Mutations of a nanobody against a bacterial rubrerythrin diiron-binding domain protein

The target is a rubrerythrin diiron-binding domain-containing protein from Bacteria, and the binder is a nanobody; residues in both are numbered sequentially along the chains shown here.

Target sequence: MAQDISCMIDALKDAVQMEIDGQEFYQQAAARAQTPGTREIFAYLAKSEAYHIQKIREIYQSLGKDPKWSETMCKFDQPHHEPNVFAKALNSEAMGQGTADDLKALKMGMEMEEQSVAYYNKLAREAGTPMERRFFLSLVNEERGHYLALLDYHNYLSDPVDWFYISEMSHVDGA

Starting nanobody, the first parent: DVQLQASGGGSVQAGGSLRLSCVASQNLSDNYKVGWYRQVPGSQRERVALIFRDFIAYAGSVEGRFTISRDNAKNSIYLQMNNLKPEDSAVYYCRAMLSDIYWGQGTQVTVSS

Co-folded model of the target and the binder:
């Protein structure tokens, strides 16, 4: 009947380490960013990882005292990326060599987020309760949001003219 | 599954050096995030060093003294530990991550004053 809380706590500790590694990556990437938009995206993602760290720690500490999930522990108030960052980036002085370094860092971030999505999907599939599964699926959603923000900005930085046409056309598809 | 085998631990006096090695059962491409962690009894495992392509991070307590490296041709991850201090005494674990997290068995490092 009772859930094995020690296995869940170990998984949450591993998740915290993954989030810390991601936070440090985004902090270093923000410090090295060549364009203001790239810096703003990385700074935002570093803060998002810090919030994830806080939430996961609160949950594993709470589960150590009372092994029941609560609705408030599983809520995230996390907006997606800041759309106006792209508007500011349109006036960026980015050059080819500078944008090449930013594109590399954005792609590395996308790969790290893919790894996080896969990991949290695995934890969601292995969850022993609906509340546990809901929490891990919330993290999947958060990390997919990070991935999509990085992808969108990577596409913009690669070809801003084409990105504008694709972005405007996305609201008129016939599918 | 990736299996990791850590080795190179032992006893050393303060100021000494050790080199930890971790061999993977398969080729770890540059896509893997790899690192070294350590744990003393009663504490949480802490990250000592992480390497992911040109991104490297160290715990503040070991920066300047420890160096992580990898050799993909040998499926190996290394931690060179110099100027060892008694507070570095711990069980050291290697870790690799791609879609899942893989841990090696620990190797004990003991630094005597």

The structures, and the effects on binding read from them at the interface, are all computed predictions, not measurements.

The variant D100Y ranks lower than the parent, so the parent is kept. Position 100 lies in CDR3 of the nanobody, where the parent's aspartate packs against target K122 and forms a salt bridge with it. The tyrosine still packs on K122 but carries no charge to pair with the lysine. A new hydrogen bond between nanobody K33 and target Q115 does not make up the difference. The lost charge and the added bulk of the ring are both plausible causes, and this variant alone cannot separate them.

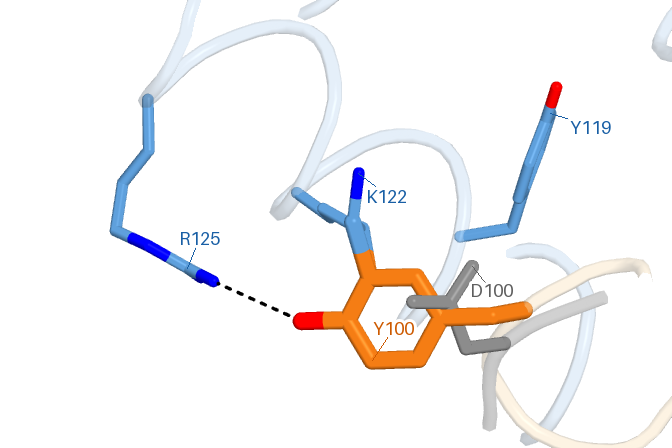
Close-up of D100Y, with the old side chain in gray, the new one in orange and target residues Y119, K122 and R125 in blue. Only one of the repeated predictions is pictured each time, with dashes for its possible hydrogen bonds; only those that persist from model to model count as bonds in the text.

The variant D54Y leaves predicted binding about unchanged, and the parent stays in place. D54 belongs to CDR2 and makes a salt bridge with target K104. Tyrosine gives up that charge pair and packs on K104 and M108 instead. Elsewhere the model loses the packing of K33 on M112 and of M97 on Q115, along with the salt bridge between R95 and D21. A likely reading is that the broad aromatic surface of tyrosine roughly compensates for what is lost.

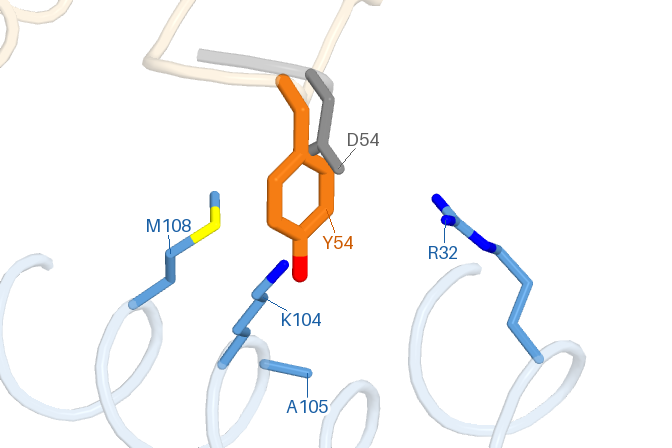
Close-up of D54Y, showing target residues R32, K104, A105 and M108.

The variant L50G + F55N + L98I ranks far lower than the parent and is set aside. In the parent, L50 and F55 of CDR2 pack on the target, the leucine on D21 and the phenylalanine on E24, F25 and Q28, while L98 of CDR3 packs on Q115. With all three mutations, the prediction no longer settles on a reliable placement of the nanobody, so there are no new contacts to interpret. Glycine has no side chain, and asparagine is smaller and more polar than phenylalanine, so a loss of nonpolar surface may contribute. The three mutations come together, however, and none can be blamed individually.

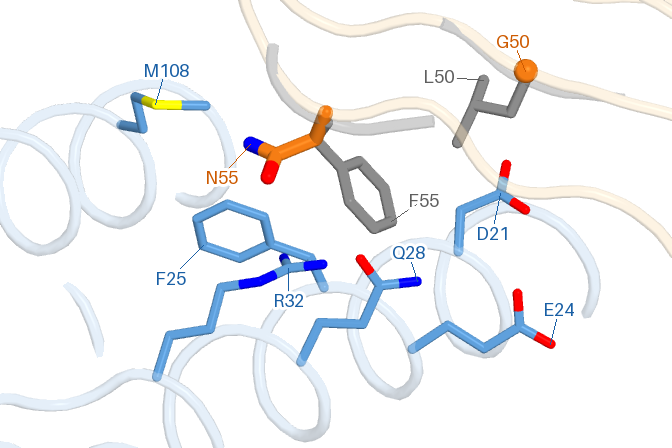
Close-up of L50G and F55N laid onto the earlier design's pose, with target residues D21, E24, F25, Q28, R32 and M108.

The variant L50Y + R53K + D54E has lower predicted affinity than the parent, which therefore remains the reference. All three positions are in CDR2. Y50 exchanges the leucine's packing on D21 for a side-chain hydrogen bond to the backbone of that residue. K53 keeps what R53 had, packing on M108 and a salt bridge with E111. E54, although still acidic, loses the salt bridge to K104 and makes only slight contact with K104 and M108. The salt bridge from R47 to D21 and two packing contacts, F55 on E24 and M97 on Y119, also disappear. The extra length of glutamate may suit this spot less well than aspartate, but the combined result does not prove it.

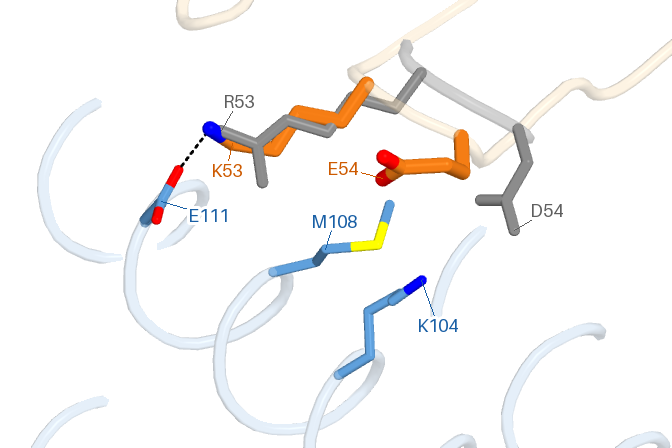
Close-up of R53K and D54E, with target residues K104, M108 and E111.

The variant F55Y ranks higher than the parent and becomes the new parent. F55, in CDR2, packs on target E24, F25 and Q28. Tyrosine keeps the contact with F25 and adds one with M108, but no longer packs on E24 or Q28. R47 loses its salt bridge with D21, and M97 its packing on Y119. The contact list is therefore no longer than before, and it does not fully explain the gain. One plausible contribution is that tyrosine retains an aromatic ring for F25 and M108 while adding a polar hydroxyl.

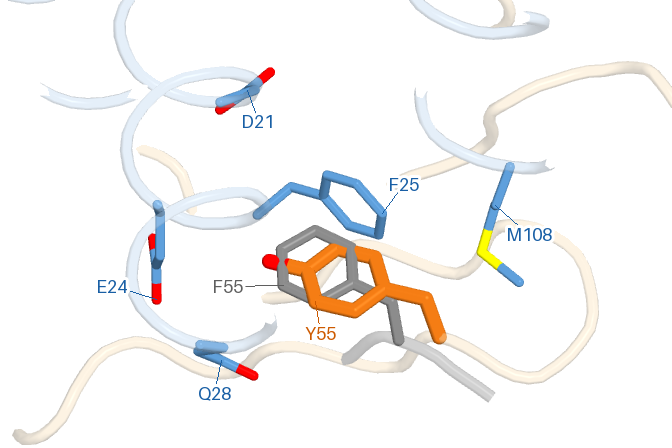
Close-up of F55Y, with target residues D21, E24, F25, Q28 and M108.

The variant D54L, built on the parent that now carries Y55, shows a large drop in predicted binding and is not carried forward. The aspartate's salt bridge with K104 cannot form with leucine, and the model gives no dependable placement from which to read replacement contacts. Tyrosine at this same position, tried in the earlier parent, holds its rank without a charge, so the missing charge is not a sufficient explanation. Leucine lacks both the acid of aspartate and the large, partly polar ring of tyrosine, which may leave it with little to offer the lysine.

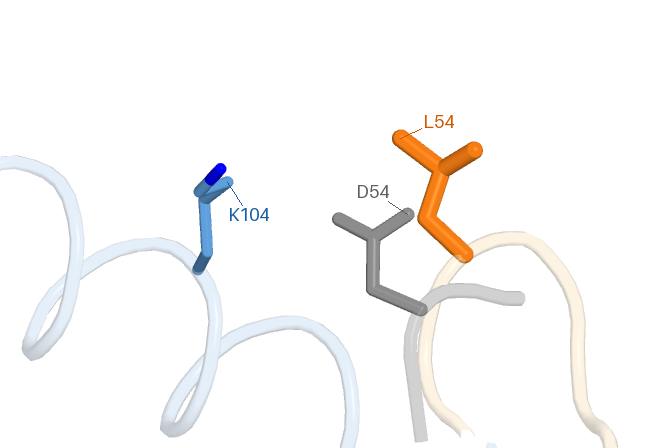
Close-up of D54L, with target residue K104.

The variant F52Y + Y55F + M97W falls far below the parent, which is retained. In the parent, F52 of CDR2 packs on M108, E111 and M112, Y55 packs on F25 and M108, and M97 of CDR3 packs on M18 and Q115. The triple variant has no trustworthy pose, so the fate of these contacts is unknown. Y55F restores a residue that the starting nanobody tolerates, which makes it an unlikely sole cause. The added hydroxyl at position 52 and the bulky tryptophan at 97 are both candidates, and the variant does not distinguish between them.

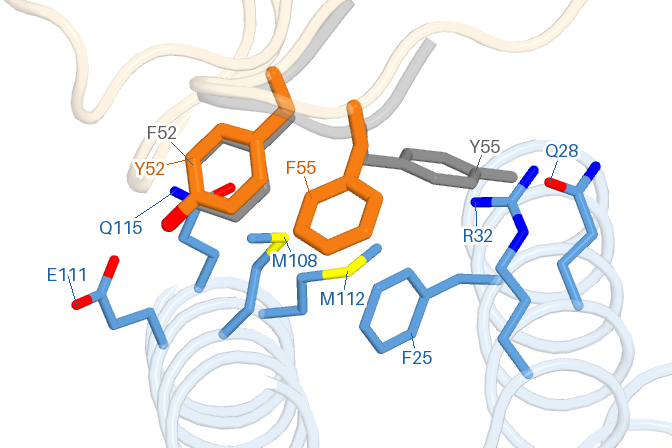
Close-up of F52Y and Y55F laid onto the earlier design's pose, with target residues F25, Q28, R32, M108, E111, M112 and Q115.

The variant L98R ranks about level with the parent, so nothing changes in the design. L98 sits in CDR3 and packs on target Q115. Arginine, longer and charged, makes only marginal contact with that glutamine. Since the rank holds even as the packing fades, this leucine contact probably contributes little to the predicted binding.

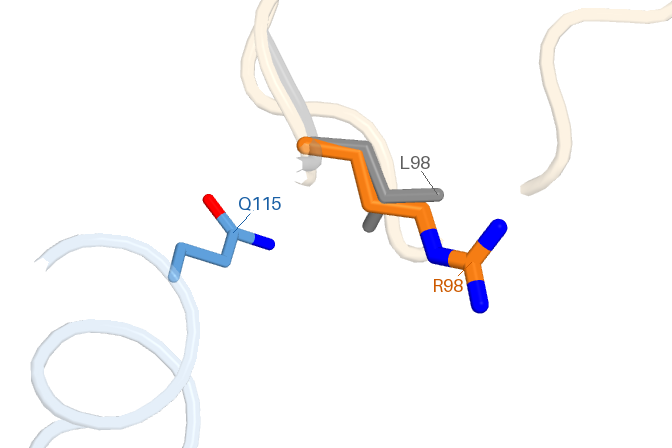
Close-up of L98R, with target residue Q115.

The variant S99D improves predicted binding and is adopted as the parent. Position 99 is in CDR3, at the edge of the interface, where the serine only grazes A118 and Y119. The aspartate is also a light contact, touching the same two residues and, in addition, K122. An acidic group near a lysine could be mildly favorable, but no salt bridge is modelled, and contacts this slight leave the improvement largely unexplained.

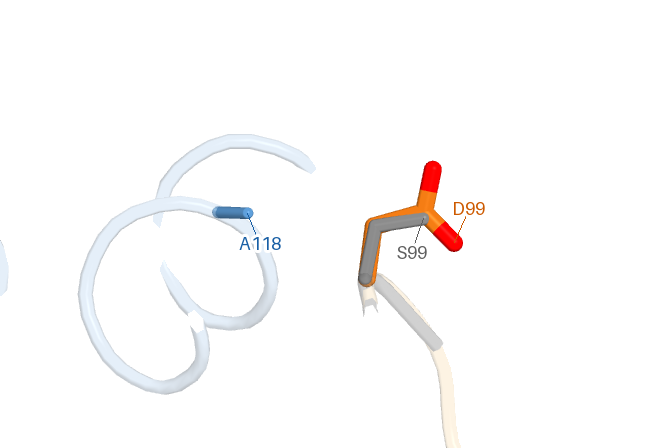
Close-up of S99D, with target residue A118.

The variant N31K + Y32W + K33Q ranks higher than the parent, and all three mutations are carried forward. They lie side by side in CDR1. K31 keeps the hydrogen bond that N31 makes to Q115 through its own backbone, which a change of side chain need not disturb. Position 32 has no steady contact with the target as either tyrosine or tryptophan. Q33 still packs on M112, and its packing on Q115 gives way to a hydrogen bond. In CDR2, R53 gains packing on M108 and E111. The polar match between two glutamines may help, but the gain belongs to the three mutations together.

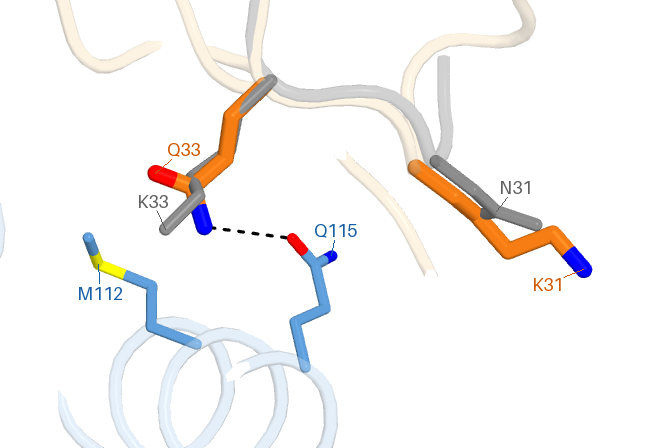
Close-up of N31K and K33Q, with target residues M112 and Q115.

The variant D99S, which returns position 99 to serine in the current parent, leaves predicted affinity about the same, and D99 is kept. The aspartate now packs on A118, whereas the serine just brushes A118 and Y119. The benefit seen when aspartate first enters is not mirrored by a loss when it leaves. Its value may therefore depend on the surrounding sequence, or be too small to resolve.

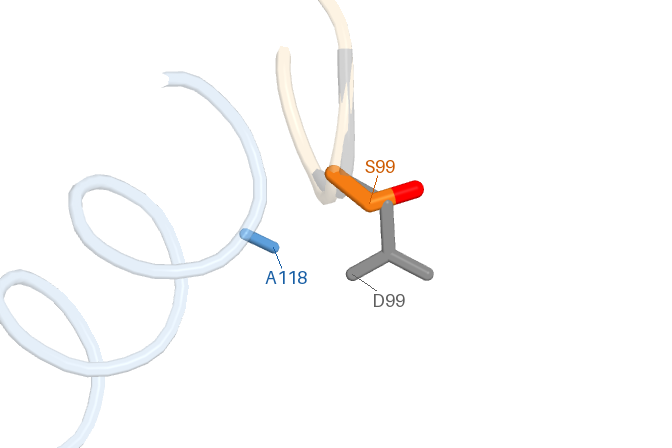
Close-up of D99S, with target residue A118.

The variant D100N is predicted to bind about as well as the parent, and the parent keeps its aspartate. Asparagine is close to aspartate in size but uncharged: it still packs on K122, without the salt bridge. The charge thus appears dispensable here in the prediction. Set beside the weaker D100Y, this makes the bulk of tyrosine the likelier problem at position 100, although the two variants are built on different parents.

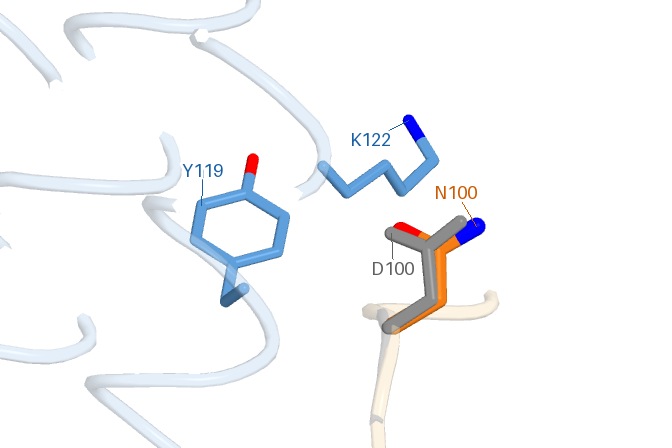
Close-up of D100N, with target residues Y119 and K122.

The variant D99E makes no clear difference to predicted binding, so D99 stays. Glutamate has the same charge as aspartate on a longer side chain, and it packs on A118 just as the aspartate does. With the contact and the charge both preserved, a similar rank is unsurprising.

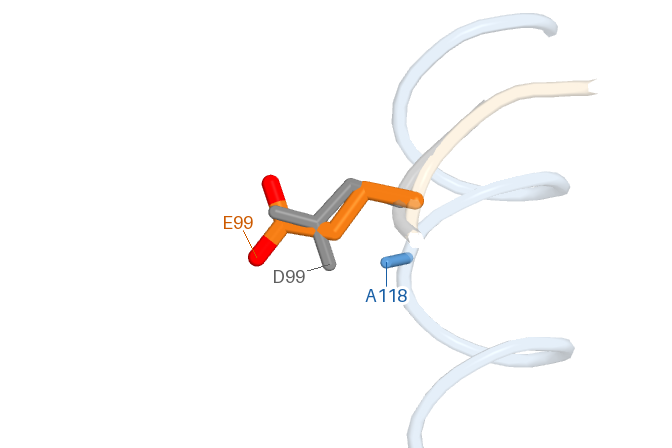
Close-up of D99E, with target residue A118.

The variant R95T ranks lower than the parent and is not kept. R95, in CDR3, forms a salt bridge with target D21. Threonine is short and uncharged, and it has no steady contact with the target. R47, in the framework, picks up a salt bridge with D21, but R53 loses its packing on E111 and Y55 its packing on M108. Losing the positive charge opposite D21 is the simplest explanation, and the new R47 contact does not appear to make up for it.

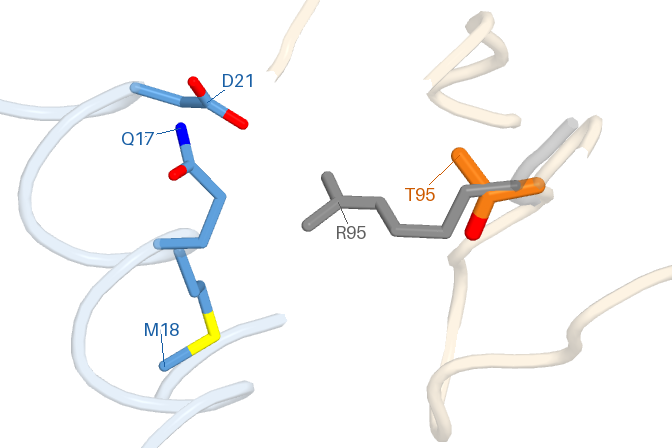
Close-up of R95T, with target residues Q17, M18 and D21.

The variant R53F leaves the predicted rank about where it was, and R53 is retained. In the parent this CDR2 arginine packs on M108 and E111 and forms a salt bridge with E111. Phenylalanine maintains the packing but not the charge pair. Around it, K31 packs on E111, R47 forms a salt bridge with D21 and F52 reaches F25, while Y55 no longer packs on M108. Nonpolar contact with the methionine, helped by these shifts, may offset the lost salt bridge.

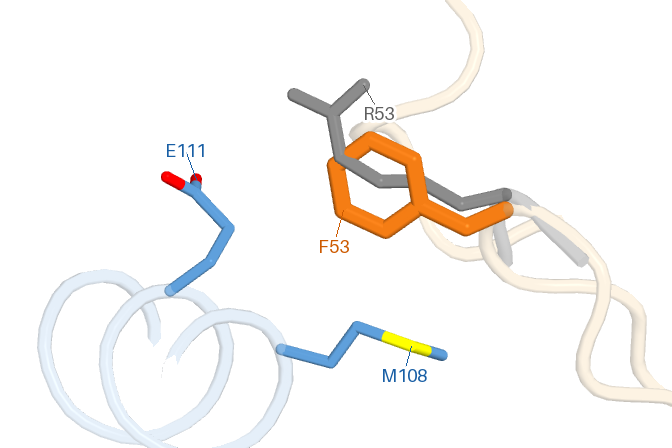
Close-up of R53F, with target residues M108 and E111.

The variant R53Y likewise matches the parent in predicted binding without surpassing it, and the arginine remains. Tyrosine packs on M108 and E111 and replaces the salt bridge with a hydrogen bond to E111. F52 loses its packing on E111, and Y55 its packing on M108. A ring with a polar group seems to be a fair substitute for arginine here, though not an improvement.

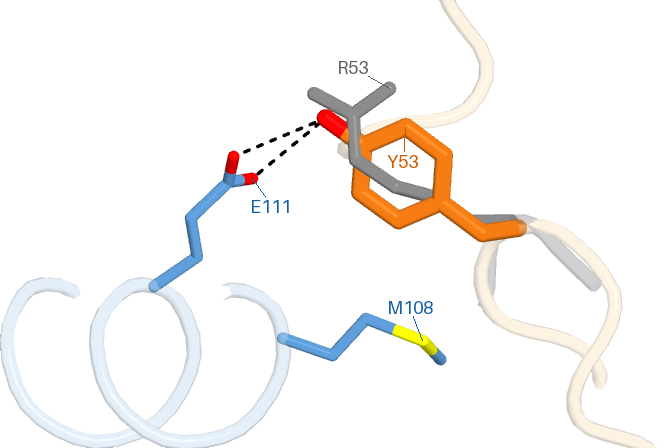
Close-up of R53Y, with target residues M108 and E111.

The best design is therefore the parent carrying N31K, Y32W, K33Q, F55Y and S99D, and it ranks far higher than the starting nanobody, with a confidently predicted interface.

Final nanobody sequence: DVQLQASGGGSVQAGGSLRLSCVASQNLSDKWQVGWYRQVPGSQRERVALIFRDYIAYAGSVEGRFTISRDNAKNSIYLQMNNLKPEDSAVYYCRAMLDDIYWGQGTQVTVSS

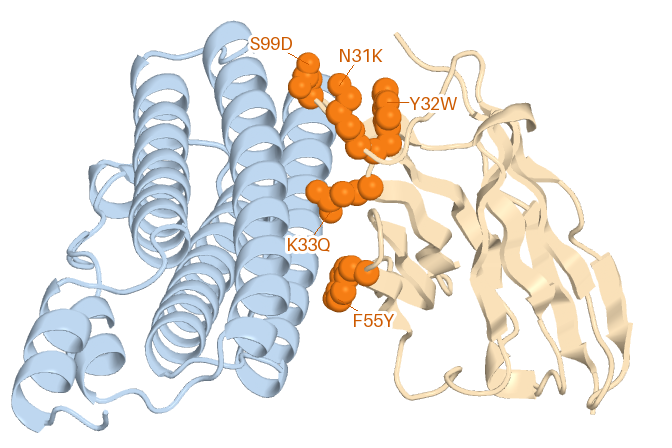
The whole final complex, with the target in pale blue, the nanobody in pale orange and the side chains that differ from the start shown as orange spheres.

The predictions favor a binder that matches a helical surface where methionines and F25 lie among charged residues. In CDR2, position 55 favors an aromatic side chain, with tyrosine ahead of phenylalanine against F25 and M108. F52 packs on M108, E111 and M112 and is best left alone, since its only replacement comes in a combination that fails. Position 53 accepts arginine, phenylalanine or tyrosine, all of which cover M108 and E111. Position 54, facing K104, suits aspartate and tolerates tyrosine, but leucine should be avoided. L50 is also safer kept, although its replacements are never tested alone.

In CDR3, R95 is the clearest charged requirement, because it pairs with D21 and threonine weakens the prediction. Position 100 calls for a compact polar residue beside K122: aspartate and asparagine serve about equally, and tyrosine does not. Position 99 is permissive, with serine, aspartate and glutamate nearly equivalent in the later parent. Position 98 tolerates arginine, while M97 is prudently kept, with the doubt that its tryptophan replacement is tested only alongside other mutations. In CDR1, the lysine, tryptophan and glutamine at 31 to 33 are favored as a set, with Q33 reaching M112 and Q115.